# Fitting a Helical Minibinder to a Response Regulator Domain

A binder at this site faces two kinds of chemistry side by side. The target presents a phenylalanine, a tryptophan and a leucine, whose nonpolar surfaces favor burial, next to lysines and aspartates, whose charges are costly to remove from water. The problem is to cover the first group while accommodating the second.

The target is a response regulatory domain-containing protein from an unclassified member of candidate division Zixibacteria.

Target sequence: MDSILIVDDEEYILELYQKELRDEGYEVKLARNNAEALKMAEKENINLVVLDIKLSGEEDGLQTLTELKKQNKDLPVILNSGYSTYKNNFQTWLADAYLVKSSNLSELKNKIHSLLSR

Starting minibinder, 91 residues: STPRERAFARLDHLREMAGKLFDYAAEFIRLRDNGEAPGSPEEIRAKANSIIDVLEVFRAYFESWAEKNPHLGVNLDYYFGRLNELIRLLQ

Modelled complex:
């Protein structure tokens, strides 16, 4: 069973994504900030991360992406953003996918499946 | 798709992203060396370190690809050379 870490400081995102991804058969773990995310990725068996760029109102998610990849280059990371404008930031080029947040989770589910099937 | 097709699709993606990263890093180095980079000396150093971190992860991406696909005969010396030089210039 693949384990997915969702990193977002918005509770309704965490609740929605947890329900939807558990319904797909994944184990789901939640982090609300960068420190929690890095600790969980280091100490637990995480197979993929869905990471919000704007944690705590800044671009802290981009530094978290860099740190996650320094810890484990093979860990798939999907950036999940309210904006498309971050695609030109050089740190985003480390990510395995960049998705714009949507109430329709089909694209996210498809990307998770694709990355875990590599 | 076949394992070979997936390996080359991954490599094509790495090459595309690396090309953008090389251009970005080279332009940053040019601006810094000409005294045109924005920010305080501390901010400029911090940005250089951040670019180094991303370059090092990309070097690891290419290393991992080569390790997993030795049978495909792909020569990546250009990418390793470019990555190593840019890291050196940013240090």
């Amino acid at each position: 069973m693949d384990s997915i870490l969702i990193v977002d400081d918005e509770e309704y995102i965490l609740e929605l994504y947890q329900k939807e991804l558990r319904d797909e058969g994944y184990e789901v773990k939640l982090a609300r900030n960068n420190a929690e995310a890095l600790k969980m990725a280091e100490k637990e068996n995480i197979n993929l991360v869905v990471l919000d760029i704007k944690l705590s109102g800044e671009e802290d998610g981009l530094q978290t992406l860099t740190e996650l990849k320094k810890q484990n280059k093979d860990l798939p990371v999907i950036l999940n953003s309210g904006y498309s404008t971050y695609k030109n930031n050089f740190q985003t080029w480390l990510a395995d996918a960049y998705l714009v947040k949507s109430s329709n989770l089909s694209e996210l589910k498809n990307k998770i499946h694709s990355l875990l099937s590599r | 798709s076949t394992p070979r097709e997936r390996a080359f699709a991954r490599l094509d993606h790495l090459r595309e992203m690396a090309g953008k990263l090389f251009d970005y890093a080279a332009e940053f180095i040019r601006l810094r060396d000409n005294g045109e980079a924005p920010g305080s000396p501390e901010e400029i150093r911090a940005k250089a370190n951040s670019i180094i971190d991303v370059l090092e992860v990309f070097r690891a991406y290419f290393e991992s690809w080569a390790e997993k696909n030795p049978h495909l005969g792909v020569n990546l010396d250009y990418y390793f050379g470019r990555l190593n030089e840019l890291i050196r210039l940013l240090q």

Every structure and outcome described here is computed, and none rests on a measured affinity.

In the starting model, binder helix 1 lies against target Phe90 and Trp93, while helix 2 runs from Phe90 past Leu94 toward Lys69, Lys70, Lys73 and Asp74. Each step makes replacements in the template, meaning the best design so far, and is judged against it.

1. Predicted engagement of the target by the K20W/Y61K variant wanes sharply. Binder Trp20 meets target Trp93, as the lysine does. Binder Tyr61 lies against target Lys69, Lys73 and Leu94, hydrogen bonding to Lys69 and the Leu94 backbone. Lys61 instead bonds to the Lys73 backbone and brings a positive charge near Lys69, so repulsion may contribute. The template stands.

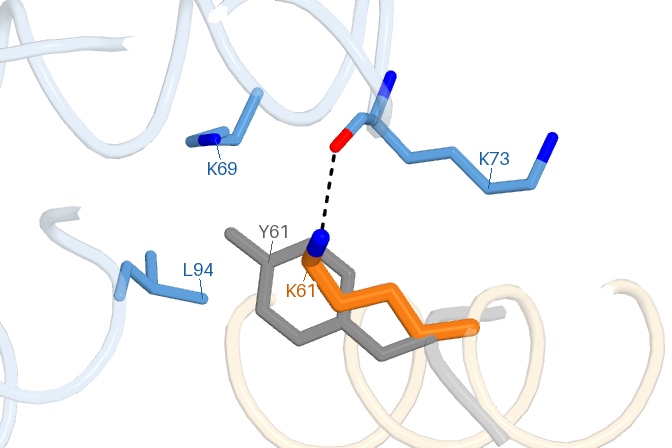
Y61K is shown with the old side chain in gray, the new one in orange, and target Lys69, Lys73 and Leu94 in blue. Each close-up shows one of several predicted models, with close polar atoms joined by dashes; the text counts only contacts that most of the models share.

2. If R10H/F58D is introduced, the computed verdict is severe impairment. In the template, binder Arg10 sits near the like-charged target Arg118, and binder Phe58 rests on target Trp93 and Leu94. The variant cannot be placed reliably. Trading an aromatic ring for a carboxylate against nonpolar groups is a plausible cause, though neither replacement is isolated. Both are discarded.

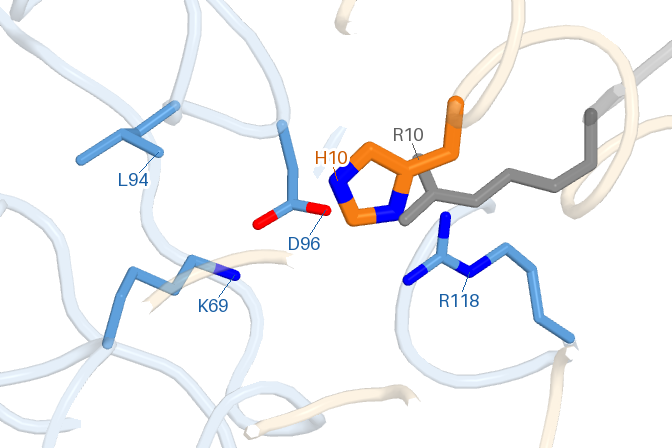
R10H is overlaid on the template's pose, near target Lys69, Asp96 and Arg118.

3. M17W/K68N is predicted to render the binder much less potent at binding. Binder Trp17 touches target Trp93, as Met17 does, while binder Asn68 cannot maintain the salt bridge from Lys68 to target Asp74. Added bulk or the lost charge pair could matter, but the contacts leave the size of the loss unexplained. The template is unchanged.

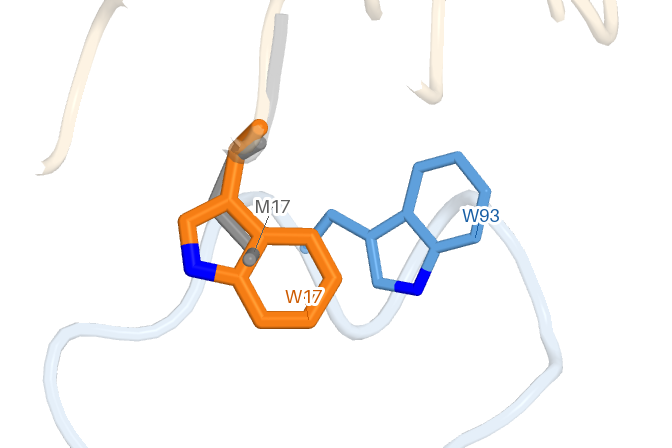
M17W is shown beside target Trp93.

4. The S50F/I51Y variant shows far poorer modelled binding. On helix 2 of the template, Ser50 hydrogen bonds to target Gln91 and Ile51 leans on target Phe90. No dependable arrangement emerges for the variant, which suggests that adjacent aromatic rings overcrowd this end of the interface. Neither is kept.

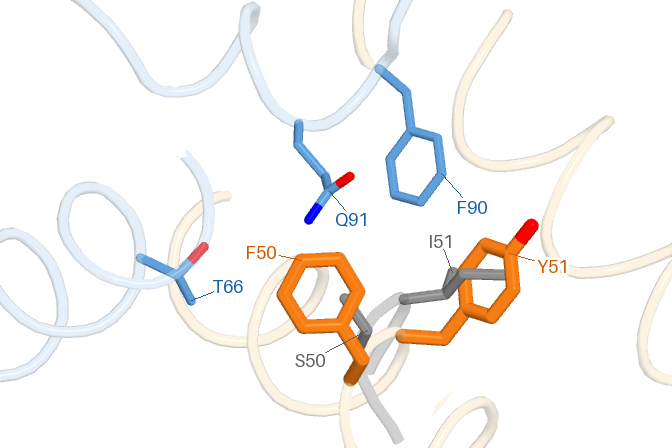
S50F/I51Y is shown with target Thr66, Phe90 and Gln91.

5. Consider L21P/S64T: expected affinity is greatly lowered. Binder Thr64 adds a hydrogen bond to target Lys73, but binder Pro21 reaches only target Trp93, whereas Leu21 also covers Phe90. Binder Met17 and Phe58 lose touch with Trp93 too. Proline lacks a backbone amide hydrogen and may distort helix 1, spreading the disturbance. The pair is dropped.

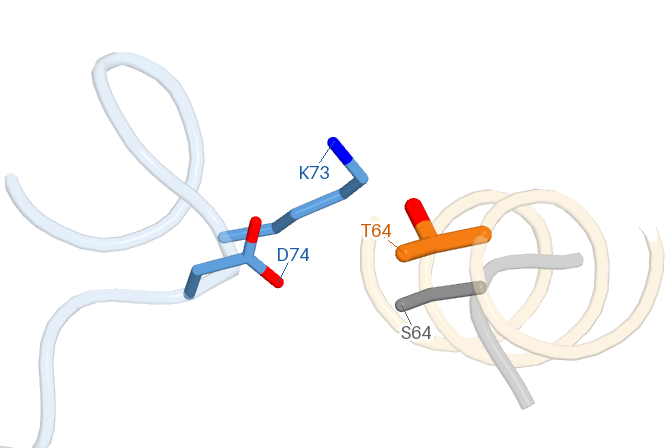
S64T is shown near target Lys73 and Asp74.

6. The predicted outcome of M17N/Y24F is an improvement in engagement. Binder residue 17, now shorter and polar, still meets target Trp93. Binder residue 24 sheds its hydroxyl while keeping its ring against target Phe90 and Trp93. Since the partners are the same, the contacts do not explain the gain or assign it to either replacement. This variant becomes the template.

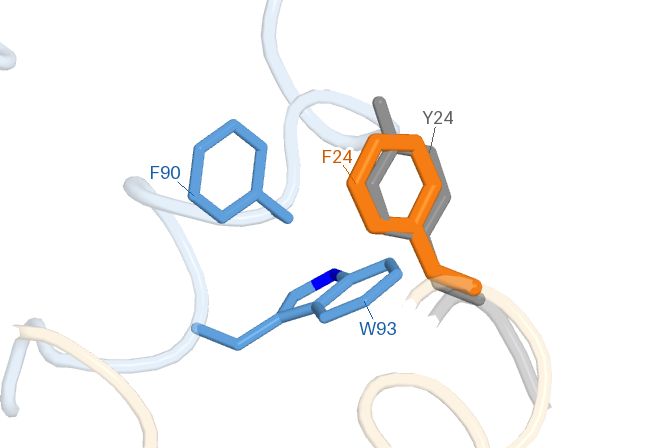
Y24F is shown with target Phe90 and Trp93.

7. Modelled engagement by the R10Q/V54Y variant falls steeply. Binder Gln10 removes a positive charge near target Arg118, but the complex no longer has a trustworthy geometry. Binder Val54 nestles among target Phe90, Gln91 and Leu94, a space probably too tight for tyrosine. The template stands.

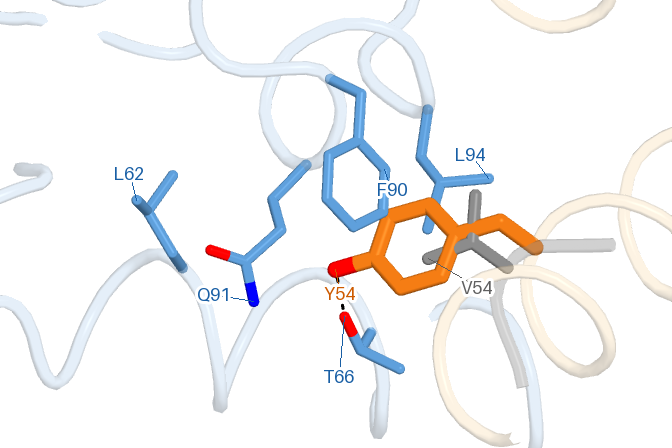
V54Y is shown among target Thr66, Phe90, Gln91 and Leu94.

8. If V54K/V57Y is introduced, the predicted verdict is a large impairment. Both binder valines touch target Leu94, and Val57 also lies along target Lys69 and Lys70. The variant's placement is uncertain, so buried charge at 54 and excess bulk at 57 remain inferences. Both valines stay.

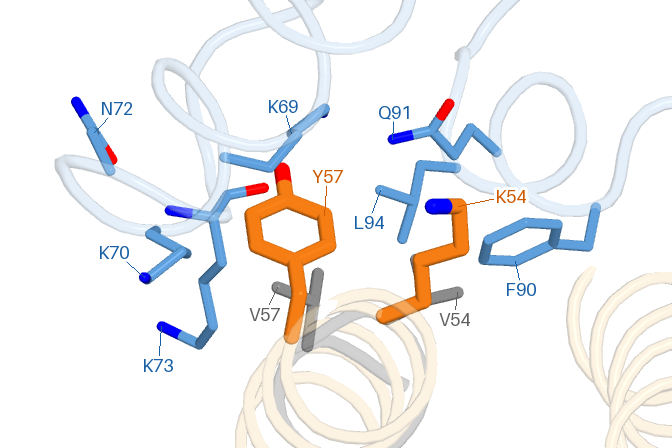
V54K/V57Y is overlaid on the template's pose, with target Lys69, Lys70, Phe90 and Leu94.

9. F24Y/S50A leaves the binder about as potent in predicted binding. Binder Tyr24 keeps the ring contacts with target Phe90 and Trp93. Binder Ala50 still touches Phe90 but gives up the serine's hydrogen bond to target Gln91. That bond appears dispensable, unless the two replacements offset each other. The template is retained.

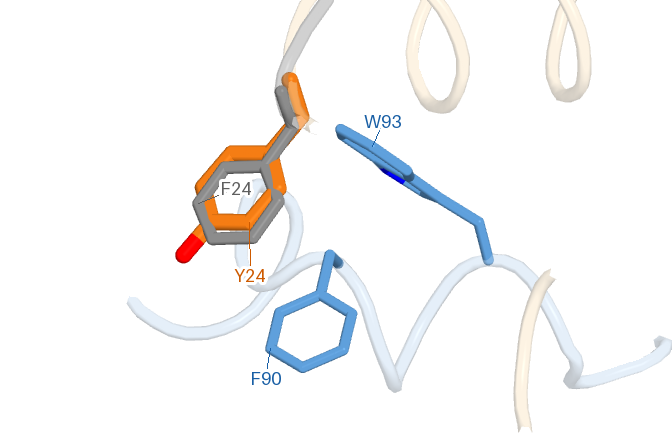
F24Y is shown beside target Phe90 and Trp93.

10. The V54E/V57A variant shows much poorer computed binding, and its position on the target is unresolved. Binder Glu54 would press a charge toward target Phe90 and Leu94, while binder Ala57 would offer less hydrocarbon to target Lys69 and Lys70. Either could undermine the middle of the interface, and neither is adopted.

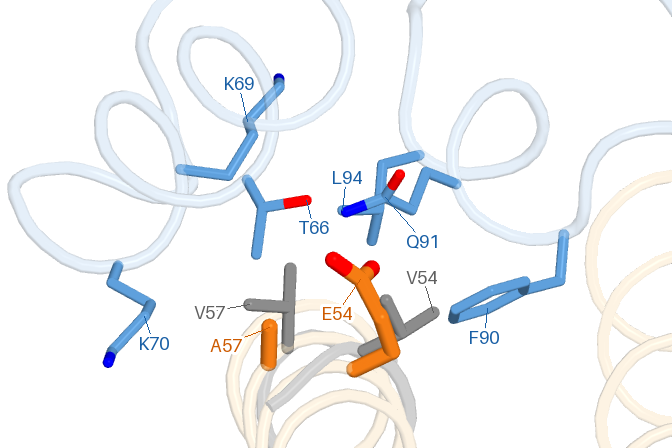
V54E/V57A is overlaid on the template's pose, near target Lys69, Lys70, Phe90 and Leu94.

11. Consider N17K/K68R: predicted affinity is neither appreciably raised nor lowered. Binder Lys17 preserves contact with target Trp93. Binder Lys68 only grazes target Asp74 in this template, so little may be forfeited when Arg68 finds no lasting partner. Binder Tyr61 also shifts its backbone hydrogen bond from target Leu94 to Lys73. The template stays.

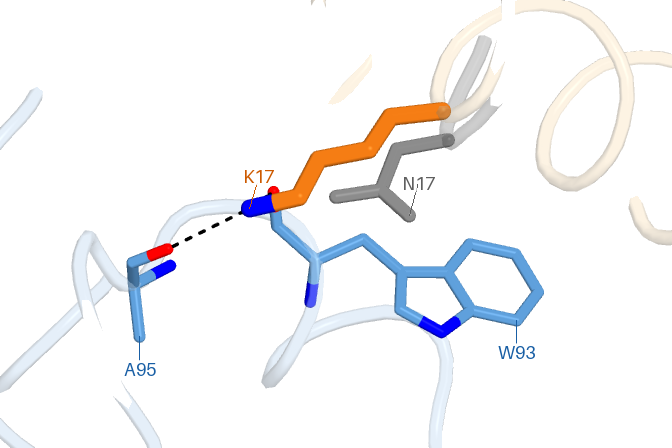
N17K is shown with target Trp93 and Ala95.

12. The computed outcome of H13K/D53N is a loss of engagement. Binder His13 brushes target Ala95, whereas Lys13 makes no consistent contact. Binder Asp53 forms a salt bridge with target Lys70, which neutral Asn53 reduces to a hydrogen bond. Losing that attraction is a reasonable explanation, though the added lysine may share responsibility. Both are set aside.

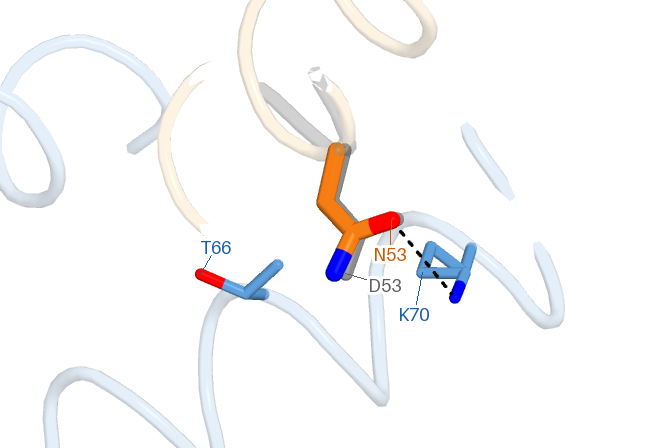
D53N is shown near target Thr66 and Lys70.

13. Expected engagement by the N17W/V57E variant weakens drastically, leaving no credible bound arrangement. Nearby target Lys69 and Lys70 might seem to invite glutamate, but binder Val57 probably uses their hydrocarbon stems, together with target Leu94, as a nonpolar surface. Binder Trp17, replacing asparagine beside target Trp93, also features in the loss at step 3 and may contribute. The template holds.

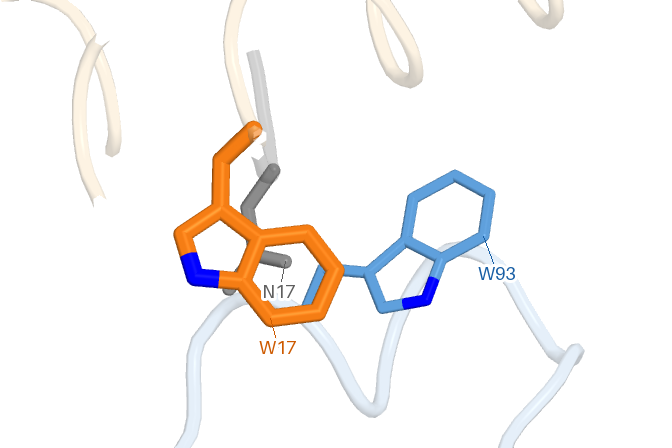
N17W is overlaid on the template's pose beside target Trp93.

14. If R10Q/V57A is introduced, the modelled verdict is major impairment. Binder Gln10 touches target Arg118 without the arginine's like charge, and binder Arg6 and His13 gain hydrogen bonds to the target backbone. However, binder Ala57 retains only target Leu94, losing Lys69 and Lys70, and binder Tyr61 loses its bond to the Leu94 backbone. The losses along helix 2 apparently outweigh the gains, and the variant is discarded.

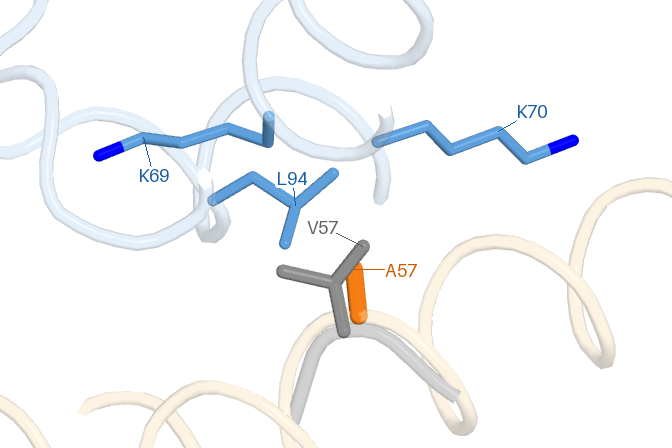
V57A is shown with target Lys69, Lys70 and Leu94.

15. V57I/Y61M is predicted to render the binder more potent at binding. Binder Ile57, one carbon larger than valine, keeps target Lys69, Lys70 and Leu94 and also reaches Thr66. Binder Met61 surrenders the tyrosine's hydrogen bonds and rests only on target Lys73, while binder Arg6 gains a bond to the backbone of target Ser117. Fuller nonpolar contact at 57 could explain the gain, but neither replacement is tested alone. This variant becomes the template.

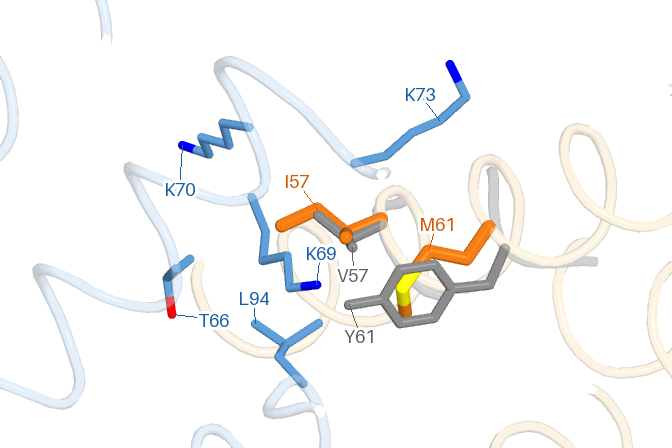
V57I/Y61M is shown with target Thr66, Lys69, Lys70, Lys73 and Leu94.

16. The F24Y/I51M variant shows essentially unchanged predicted binding. Binder Tyr24 again spans target Phe90 and Trp93, and binder Met51 takes over the isoleucine's contact with Phe90. Preserving the aromatic ring and the nonpolar chain seems sufficient. The template is kept.

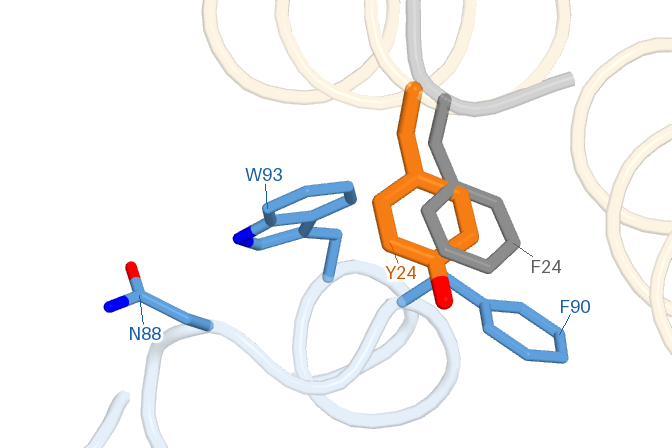
F24Y is shown near target Asn88, Phe90 and Trp93.

17. Consider L21R/F58L: computed affinity is lowered substantially, and the variant has no well-defined placement. Binder Leu21 contacts target Phe90 and Trp93, and binder Phe58 contacts target Trp93 and Leu94. Charging one position while shrinking the other probably disrupts the nonpolar cover around that tryptophan. Neither replacement is retained.

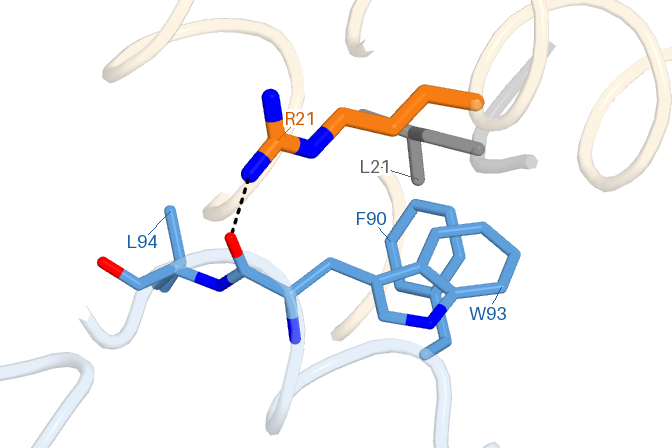
L21R is shown with target Phe90, Trp93 and Leu94.

The best design is the template from step 15, carrying M17N/Y24F/V57I/Y61M. Its predicted binding is far better than that of the starting design, and its interface is modelled with confidence.

Final sequence: STPRERAFARLDHLRENAGKLFDFAAEFIRLRDNGEAPGSPEEIRAKANSIIDVLEIFRAMFESWAEKNPHLGVNLDYYFGRLNELIRLLQ

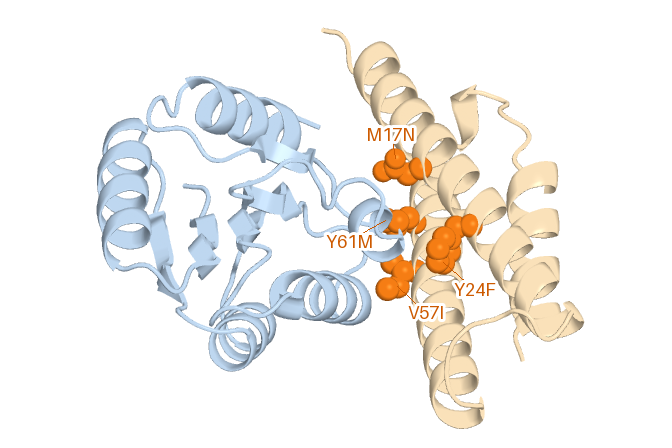
The final complex is shown with the target in pale blue, the binder in pale orange, and side chains that differ from the start as orange spheres.

The predictions favor a closely fitted nonpolar center over target Phe90, Trp93 and Leu94. The binder supplies it with Leu21, Val54 and Phe58, phenylalanine or tyrosine at 24, and isoleucine or methionine at 51. Binder position 57 suits a branched aliphatic side chain, with isoleucine extending to target Thr66. Because the replacements come in pairs, these individual preferences are inferences.

Around that center, the models favor polar complementarity: binder Asp53 pairs with target Lys70, and in the final complex binder Asn17 hydrogen bonds to the backbone of target Trp93. Uncharged methionine serves at binder position 61, and there appears to be room for lysine at 17, alanine at 50 and arginine at 68. The predictions argue against charge at binder positions 21, 54, 57 and 58, lysine at 61, proline at 21, alanine at 57, and large aromatic rings at 17, 50, 51, 54 and 57.